A minibinder and its mutants against a cupin domain protein

The starting design was a 77-residue minibinder that lay with its strands and loops against a cupin domain-containing protein from Actinomycetota. However plausible, the structures and binding effects described here were all computed, not measured.

Target sequence: MSRPVVVVEPGQGHRFGNVEFLARTTDTPFFNLGIVTLGPGQGVERHVHRAEDDSFLVLDGTLSVTLGEDGREVAAGAGTFVLIPDGTPHAIVNNGATDVRILNIHAPGGFDRRIGLR

Starting binder: MTLVFERVPDEDDDITVYVGKDPNGNEYGLVVDKDTKEPRLYGSPNLITIKLVDEEKKIYEVRDKKGNLLFTVKLED

Structure prediction before any mutation:
Amino acid sequence: MSRPVVVVEPGQGHRFGNVEFLARTTDTPFFNLGIVTLGPGQGVERHVHRAEDDSFLVLDGTLSVTLGEDGREVAAGAGTFVLIPDGTPHAIVNNGATDVRILNIHAPGGFDRRIGLR
Amino acid sequence: MTLVFERVPDEDDDITVYVGKDPNGNEYGLVVDKDTKEPRLYGSPNLITIKLVDEEKKIYEVRDKKGNLLFTVKLED
């Protein structure tokens, strides 16, 4: 028997802070997918111990991204995709005046459980 | 106010994870590195700092970027 199809209407994902998870580890072993909203001045500092890629597509606004040990900075506008391989330090911040929204994918699954969702 | 977080089964051998909710039902995850003891709080809508303030009682303070105390967390094993 295959896994059930998942359809999530706008706003009907599982909220955890500023993340709306649309696909979780309980849905598929292959990835987690969520919508992240960052208000002005908000950001995410990540610290990852597991082998996983972190990635996102900017949906709205412009996200300031700092990548790698050398601190390469990218201003990622709407439509920009960023793939951050495991082990790569990174930070994101919304330095703008409006909300930033991103589609965030962690692969493989497990990210939601590692941050405390059950 | 003080939120009580409960330990959950380890998903990773490098970290300990605790979960809790605030009175509004917002969910949080507190991840503590087993080696460095550094805490990291997930689920907060803002950039915050979290700091251990009582090692014996396992109490942490959560503050915003301006240093205002938002809440405290007590861990239960």
């Amino acid at each position: 028997m295959s896994r059930p199809v998942v359809v999530v209407e706008p706003g009907q994902g599982h909220r955890f802070g500023n993340v709306e998870f649309l696909a979780r580890t309980t849905d598929t072993p292959f990835f987690n997918l969520g919508i992240v909203t960052l208000g002005p001045g908000q950001g995410v500092e990540r610290h990852v111990h597991r082998a996983e890629d972190d990635s996102f597509l900017v949906l709205d606004g412009t996200l300031s991204v700092t990548l790698g040990e050398d601190g390469r900075e990218v201003a990622a506008g709407a439509g920009t995709f960023v793939l951050i391989p495991d082990g790569t330090p990174h930070a994101i911040v919304n330095n703008g005046a409006t909300d930033v929204r991103i589609l965030n994918i962690h692969a493989p699954g497990g990210f939601d459980r590692r941050i405390g969702l059950r | 106010m003080t939120l009580v977080f409960e330990r959950v089964p380890d998903e990773d051998d490098d970290i300990t994870v605790y979960v809790g909710k605030d009175p509004n039902g917002n969910e949080y995850g507190l991840v503590v590195d087993k080696d460095t003891k550094e805490p990291r709080l997930y689920g907060s809508p803002n950039l915050i700092t979290i700091k251990l303030v009582d090692e014996e009682k396992k109490i942490y303070e959560v503050r915003d970027k301006k240093g205002n105390l938002l809440f405290t967390v007590k861990l239960e094993d």

In one binder loop, Val8 and Pro9 met target Arg118, and Glu11 lay against target Arg113. From the binder's strands, Val19 reached target Gly116, Glu27 target Phe16, Arg40 target His47, and Tyr42 target Phe16 and Ile115. Another binder loop, Pro45 to Leu47, ran beside target Gln42 and Gly43. Each mutant was compared with its parent, the best design up to that point.

R40F ranked higher than the starting design and became the parent. On the binder's fourth strand, arginine had rested against target His47, whereas phenylalanine also covered target Val44 and Glu45. A flat, nonpolar ring probably suited this patch better than a flexible, charged chain. Nearby, binder Tyr42 reached target Phe111 and binder Ile48 gained a backbone hydrogen bond to target Glu45, while binder Pro45 lost its bond to target Gln42.

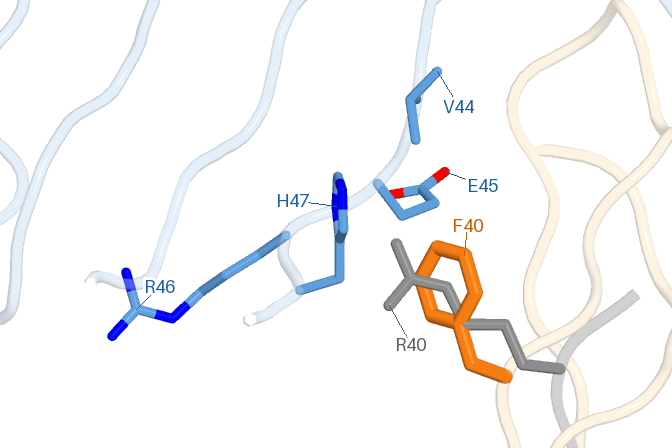
R40F beside target Val44, Glu45, Arg46 and His47, with the old side chain gray, the new one orange and target residues blue. Dashes in these pictures mark polar contacts in a single prediction; a bond that most other predictions lack is treated as absent in the text.

G43H was predicted to weaken binding greatly. Binder Gly43, in the loop after the fourth strand, had just grazed target Phe16 and Gly17, and with histidine there the binder could not be placed reliably. Glycine allows close approach and unusual backbone angles, and either may have been needed here.

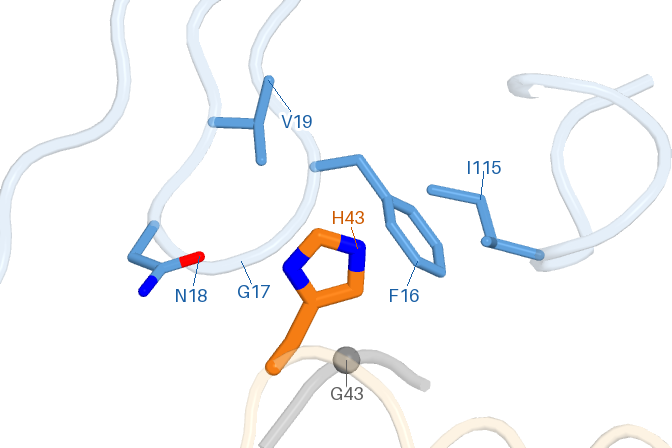
G43H with target Phe16, Gly17, Asn18, Val19 and Ile115.

The double mutant P9Q/G29W ranked far lower. Binder Pro9 had made a backbone hydrogen bond to target Arg118, and binder Gly29, on the third strand, had lightly brushed target Phe16 and Ile115. No dependable complex emerged. Tryptophan may have been too bulky for the space over the glycine, but its effect could not be separated from the loss of proline.

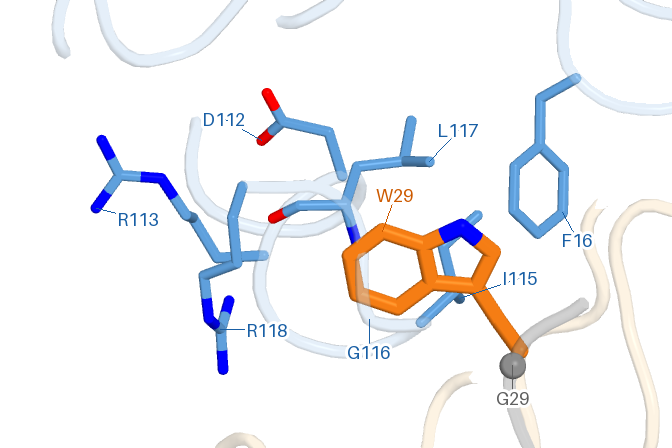
G29W, laid onto the parent's pose, with target Phe16, Asp112, Arg113, Ile115, Gly116, Leu117 and Arg118.

With V17M, predicted binding weakened sharply. Valine on the binder's second strand had sat against target Arg114, and the mutant's placement was uncertain. Short, beta-branched side chains favor strands, so the longer, more flexible methionine may have cost both strand stability and fit.

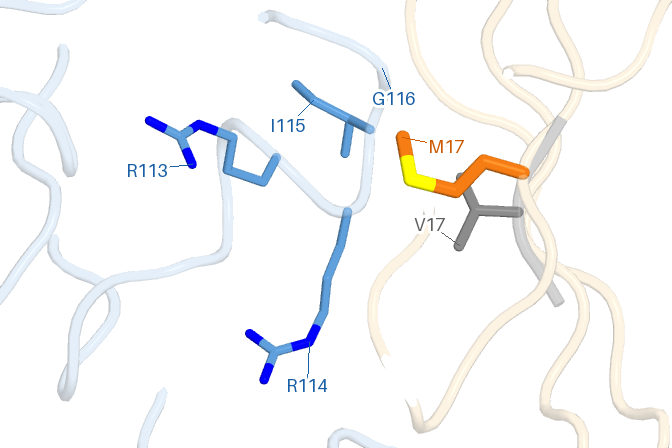
V17M with target Arg113, Arg114, Ile115 and Gly116.

F40L ranked far below the parent. The binder's ring had spanned target Val44, Glu45 and His47, and leucine gave no convincing bound arrangement. Since leucine is also nonpolar, the patch seemed to call for the ring's breadth or flatness more than for hydrophobicity alone.

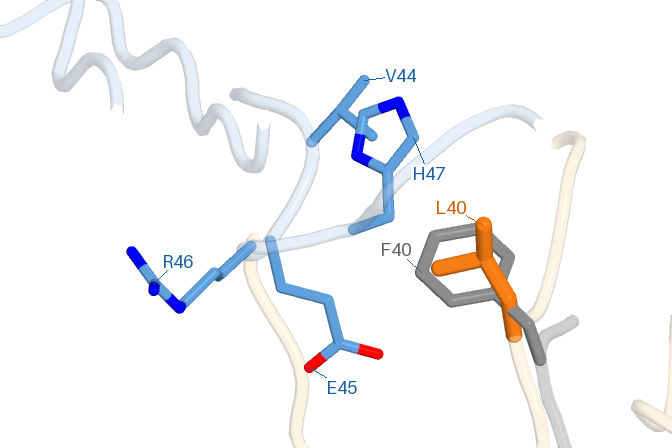
F40L with target Val44, Glu45, Arg46 and His47.

E11D/Y28L was predicted to strengthen binding, and both mutations were kept. Binder Glu11 had leaned on target Arg113 and formed a salt bridge with target Arg118, while the shorter aspartate only skimmed that Arg113. On the binder's third strand, Leu28 stayed at the fringe of target Phe16, as tyrosine had, and also neared target Gly17. Binder Val19 gained contact with target Phe16 and binder Leu47 with target Val93, but binder Val8 left target Arg118 and binder Asn46 lost its hydrogen bond to target Gln42. The benefit may have come from resettled nonpolar packing, though neither mutation could be credited alone.

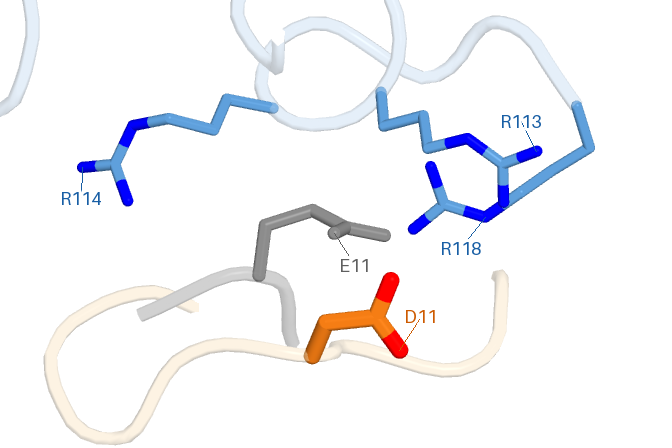
E11D with target Arg113, Arg114 and Arg118.

L47P ranked far lower than this new parent. The binder's loop leucine had nestled against target Gly43, Val44, Glu45 and Val93, and the mutant had no well-defined position on the target. Proline has less reach and restricts the backbone, so it probably could not fill the same space.

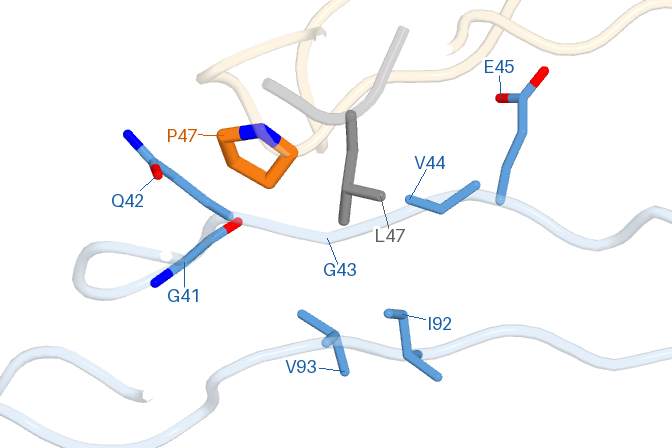
L47P with target Gly41 to Glu45, Ile92 and Val93.

For D10K, the prediction was much weaker binding. Aspartate in the binder loop had been at the edge of target Arg118, and lysine lay instead at the edge of target Arg113 and Arg114. Binder Pro9 lost its backbone hydrogen bond to target Arg118 and binder Asp14 its salt bridge to target Arg50, although binder Pro45 reached target Asn18. A positive charge among these arginines plausibly displaced the loop.

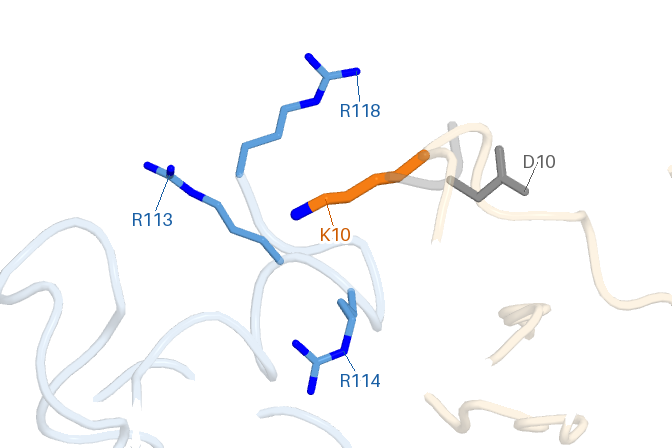
D10K with target Arg113, Arg114 and Arg118.

V19I ranked lower. Both residues, on the binder's second strand, contacted target Phe16 and Gly116, and binder Val8 even regained target Arg118. The contacts did not explain why an extra methyl group was unfavorable.

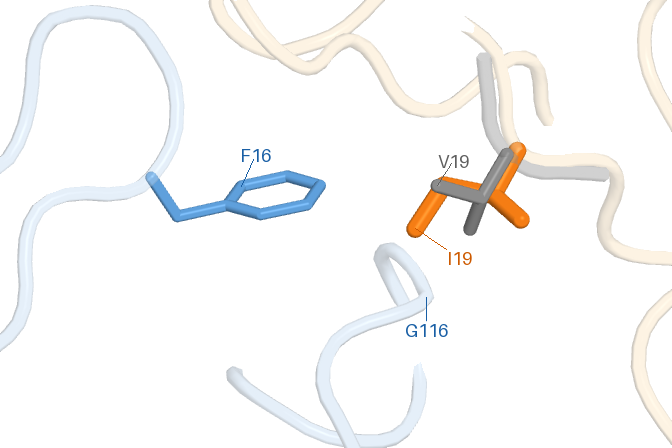
V19I with target Phe16 and Gly116.

D33P was predicted to weaken binding substantially. Aspartate on the binder's third strand had formed a salt bridge with target Arg50, whereas proline made no lasting contact. Binder Asp14 also lost that arginine, binder Pro9 its bond to target Arg118, and binder Val19 its contact with target Gly116. Binder Asp35 took up target Arg50, and binder Val8 and Val17 found target Gly116 and Ile115, respectively, without making up the loss. Besides removing a charge, proline may have distorted the strand.

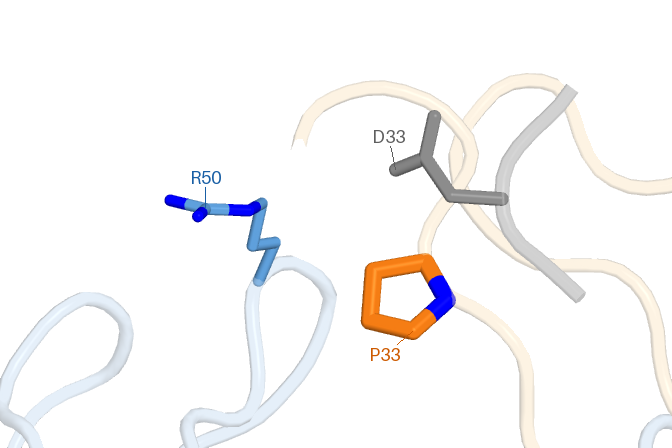
D33P with target Arg50.

F40R, a return to the starting residue, ranked lower. Arginine touched and hydrogen-bonded to target His47 but gave up the ring's contacts with target Val44 and Glu45. The new polar bond was apparently worth less than the broader packing.

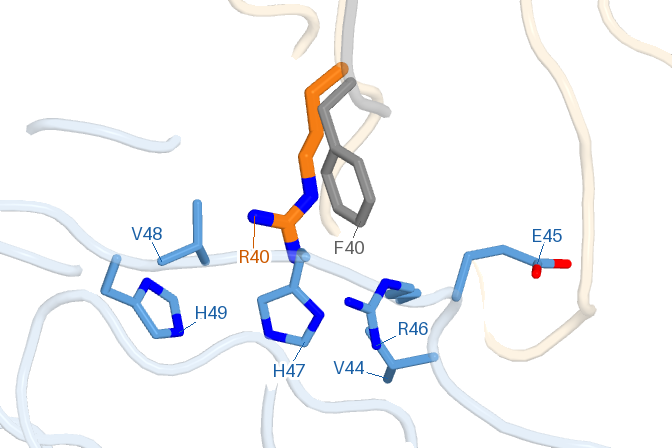
F40R with target Val44, Glu45, Arg46, His47, Val48 and His49.

D12F ranked higher and was carried forward. In the binder loop, aspartate had lain against target Arg114 and formed a salt bridge with it. Phenylalanine gave up that pairing but rested against both target Arg113 and Arg114. Arginine offers an aliphatic stem and a flat cationic tip, both good partners for an aromatic ring, which may explain the gain. Binder Val17 also reached target Ile115, although the bonds from binder Pro9 to target Arg118 and from binder Asp14 to target Arg50 were lost.

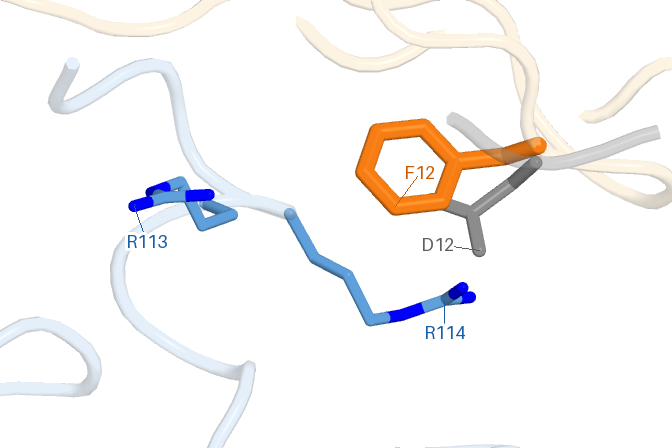
D12F with target Arg113 and Arg114.

L47P, repeated on the parent carrying Phe12, was again predicted to weaken binding, though by a smaller margin. Here the complex could be modelled. Proline met target Gln42 and Gly43, abandoning leucine's contacts with target Val44, Glu45 and Val93, while binder Ile48 settled against target Glu45. This supported the inference that leucine's reach mattered.

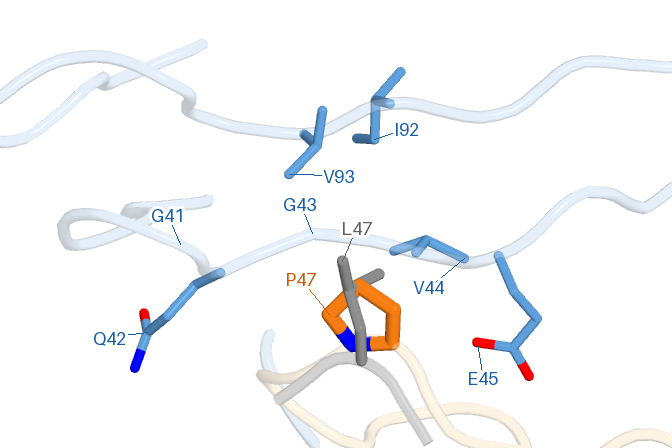
L47P with target Gly41 to Glu45, Ile92 and Val93.

F40R, made on that same parent, also ranked lower. Arginine once more hydrogen-bonded to target His47 and left target Val44 and Glu45, and binder Val17 lost contact with target Ile115. The preference for phenylalanine thus held across different backgrounds.

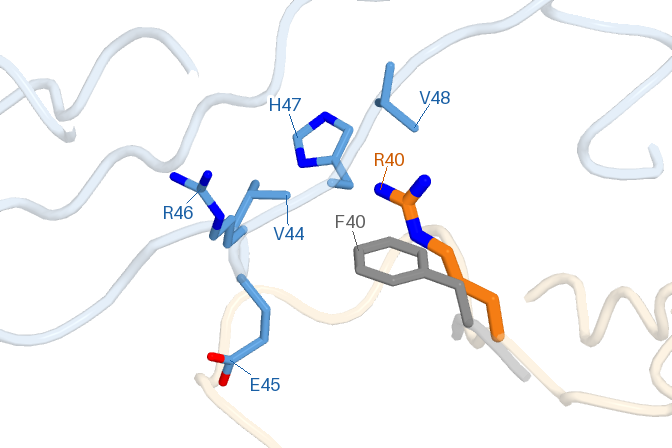
F40R with target Val44, Glu45, Arg46, His47 and Val48.

The triple mutant L28I/S44F/I48V was predicted to strengthen binding and became the parent. The mutated binder residues changed their own contacts very little. Ile28 lay marginally against target Phe16 and Gly17, Phe44 brushed target Asn18 and Gly43 as serine had, and Val48 kept the backbone hydrogen bond to target Glu45. Elsewhere, binder Pro45 settled against target Asn18 and Gln42, binder Asp14 recovered its salt bridge to target Arg50, and binder Val19 left target Phe16. Better seating of the loop was a possible cause, but no single mutation could be given the credit.

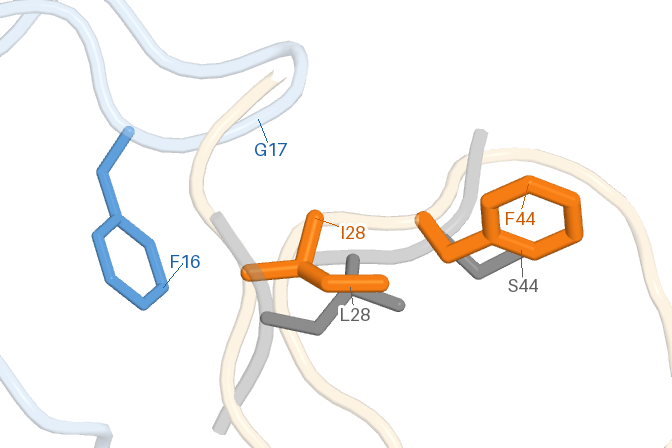
S44F and L28I with target Phe16 and Gly17.

L3I/D10E/E27K ranked far lower. Binder position 3, on the first strand, had no stable contact before or after, and Glu10 lost aspartate's faint contact with target Arg113. Binder Lys27, like the glutamate, lay against target Phe16 and bonded backbone to backbone with target Gly17. Binder Val8 came away from target Arg118 and binder Phe12 from target Arg113, while binder Asp14 touched target Arg50 without a salt bridge. Binder Val19 and Tyr42 gained target Phe16. A loosened loop or the charge reversal could have been responsible, but the mutations were not tested separately.

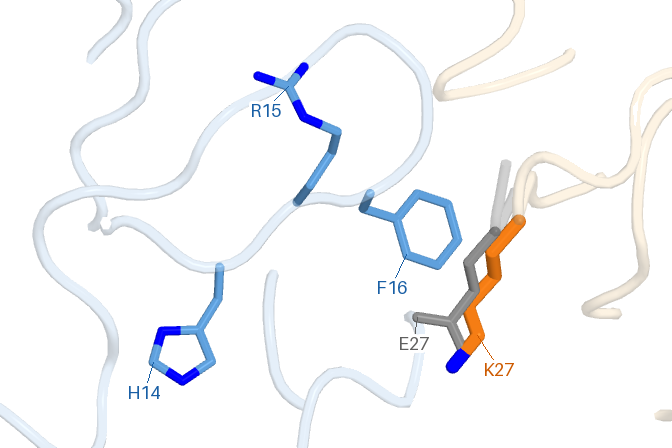
E27K with target His14, Arg15 and Phe16.

With F12L/F40N/N46D, binding was predicted to weaken. Binder Leu12 held target Arg114 but not Arg113, and binder Asn40 only grazed target His47, leaving target Val44 and Glu45. Binder Asp46 preserved asparagine's hydrogen bond to target Gln42, while the salt bridge from binder Asp14 to target Arg50 disappeared. The reduced packing without the two rings was a likely cause, although each mutation's share was unknown.

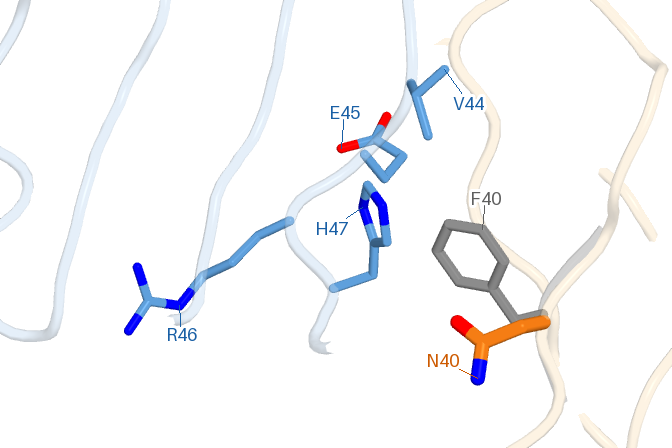
F40N with target Val44, Glu45, Arg46 and His47.

F12D/V48N ranked below the parent. Binder Asp12 touched target Arg114 but missed Arg113, and binder Asn48 retained the backbone hydrogen bond to target Glu45. Binder Val8 lost target Arg118, binder Val19 shifted from target Gly116 to Phe16, and binder Tyr42 also met that ring. The salt bridge from binder Asp14 to target Arg50 became a simple contact. The result agreed with the earlier preference for phenylalanine at position 12, though V48N may have contributed.

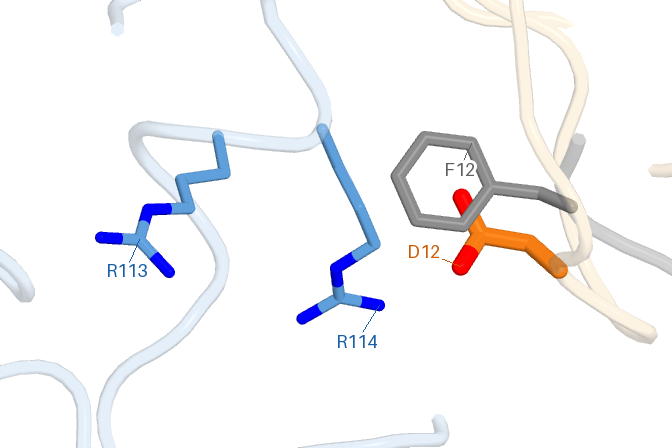
F12D with target Arg113 and Arg114.

The best design overall was the parent established by L28I/S44F/I48V. It differed from the start by E11D/D12F/Y28I/R40F/S44F/I48V, ranked far higher, and had a confidently predicted interface.

Final binder: MTLVFERVPDDFDDITVYVGKDPNGNEIGLVVDKDTKEPFLYGFPNLVTIKLVDEEKKIYEVRDKKGNLLFTVKLED

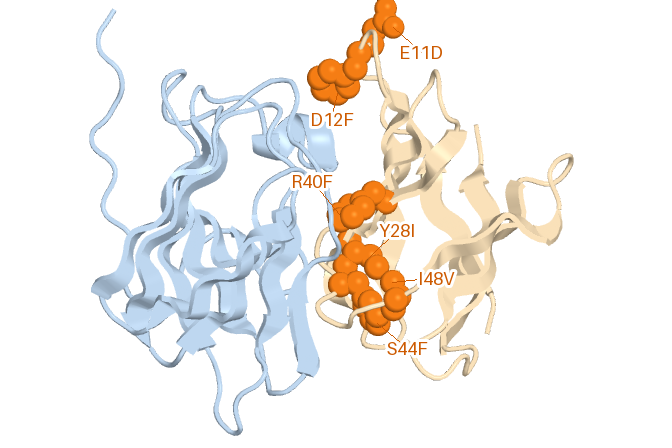
The whole final complex, with the target pale blue, the binder pale orange and side chains that differ from the start as orange spheres.

Against this target, the predictions favored aromatic rings at two binder positions, each supported by a single mutation: Phe40 across target Val44, Glu45 and His47, and Phe12 against target Arg113 and Arg114. They also favored a leucine at binder position 47 that could reach target Val93, and compact valines at positions 17 and 19 along target Arg114 to Gly116. Acidic residues suited the target's arginines where binder Asp14 and Asp33 paired with target Arg50. Backbone hydrogen bonds from binder Glu27, Gly43, Pro45 and Val48 to target Gly17, Asn18, Gly43 and Glu45, respectively, helped hold the modelled complex together.

The predictions argued against histidine in place of binder Gly43, larger side chains at positions 17 and 19, proline at 33 or 47, lysine at 10, and leucine or arginine at 40. Tryptophan at 29 and lysine at 27 were suspect too, but appeared only alongside other mutations. The favored binder stayed small where the two backbones came close and spread flat rings over the target's histidine and arginine side chains.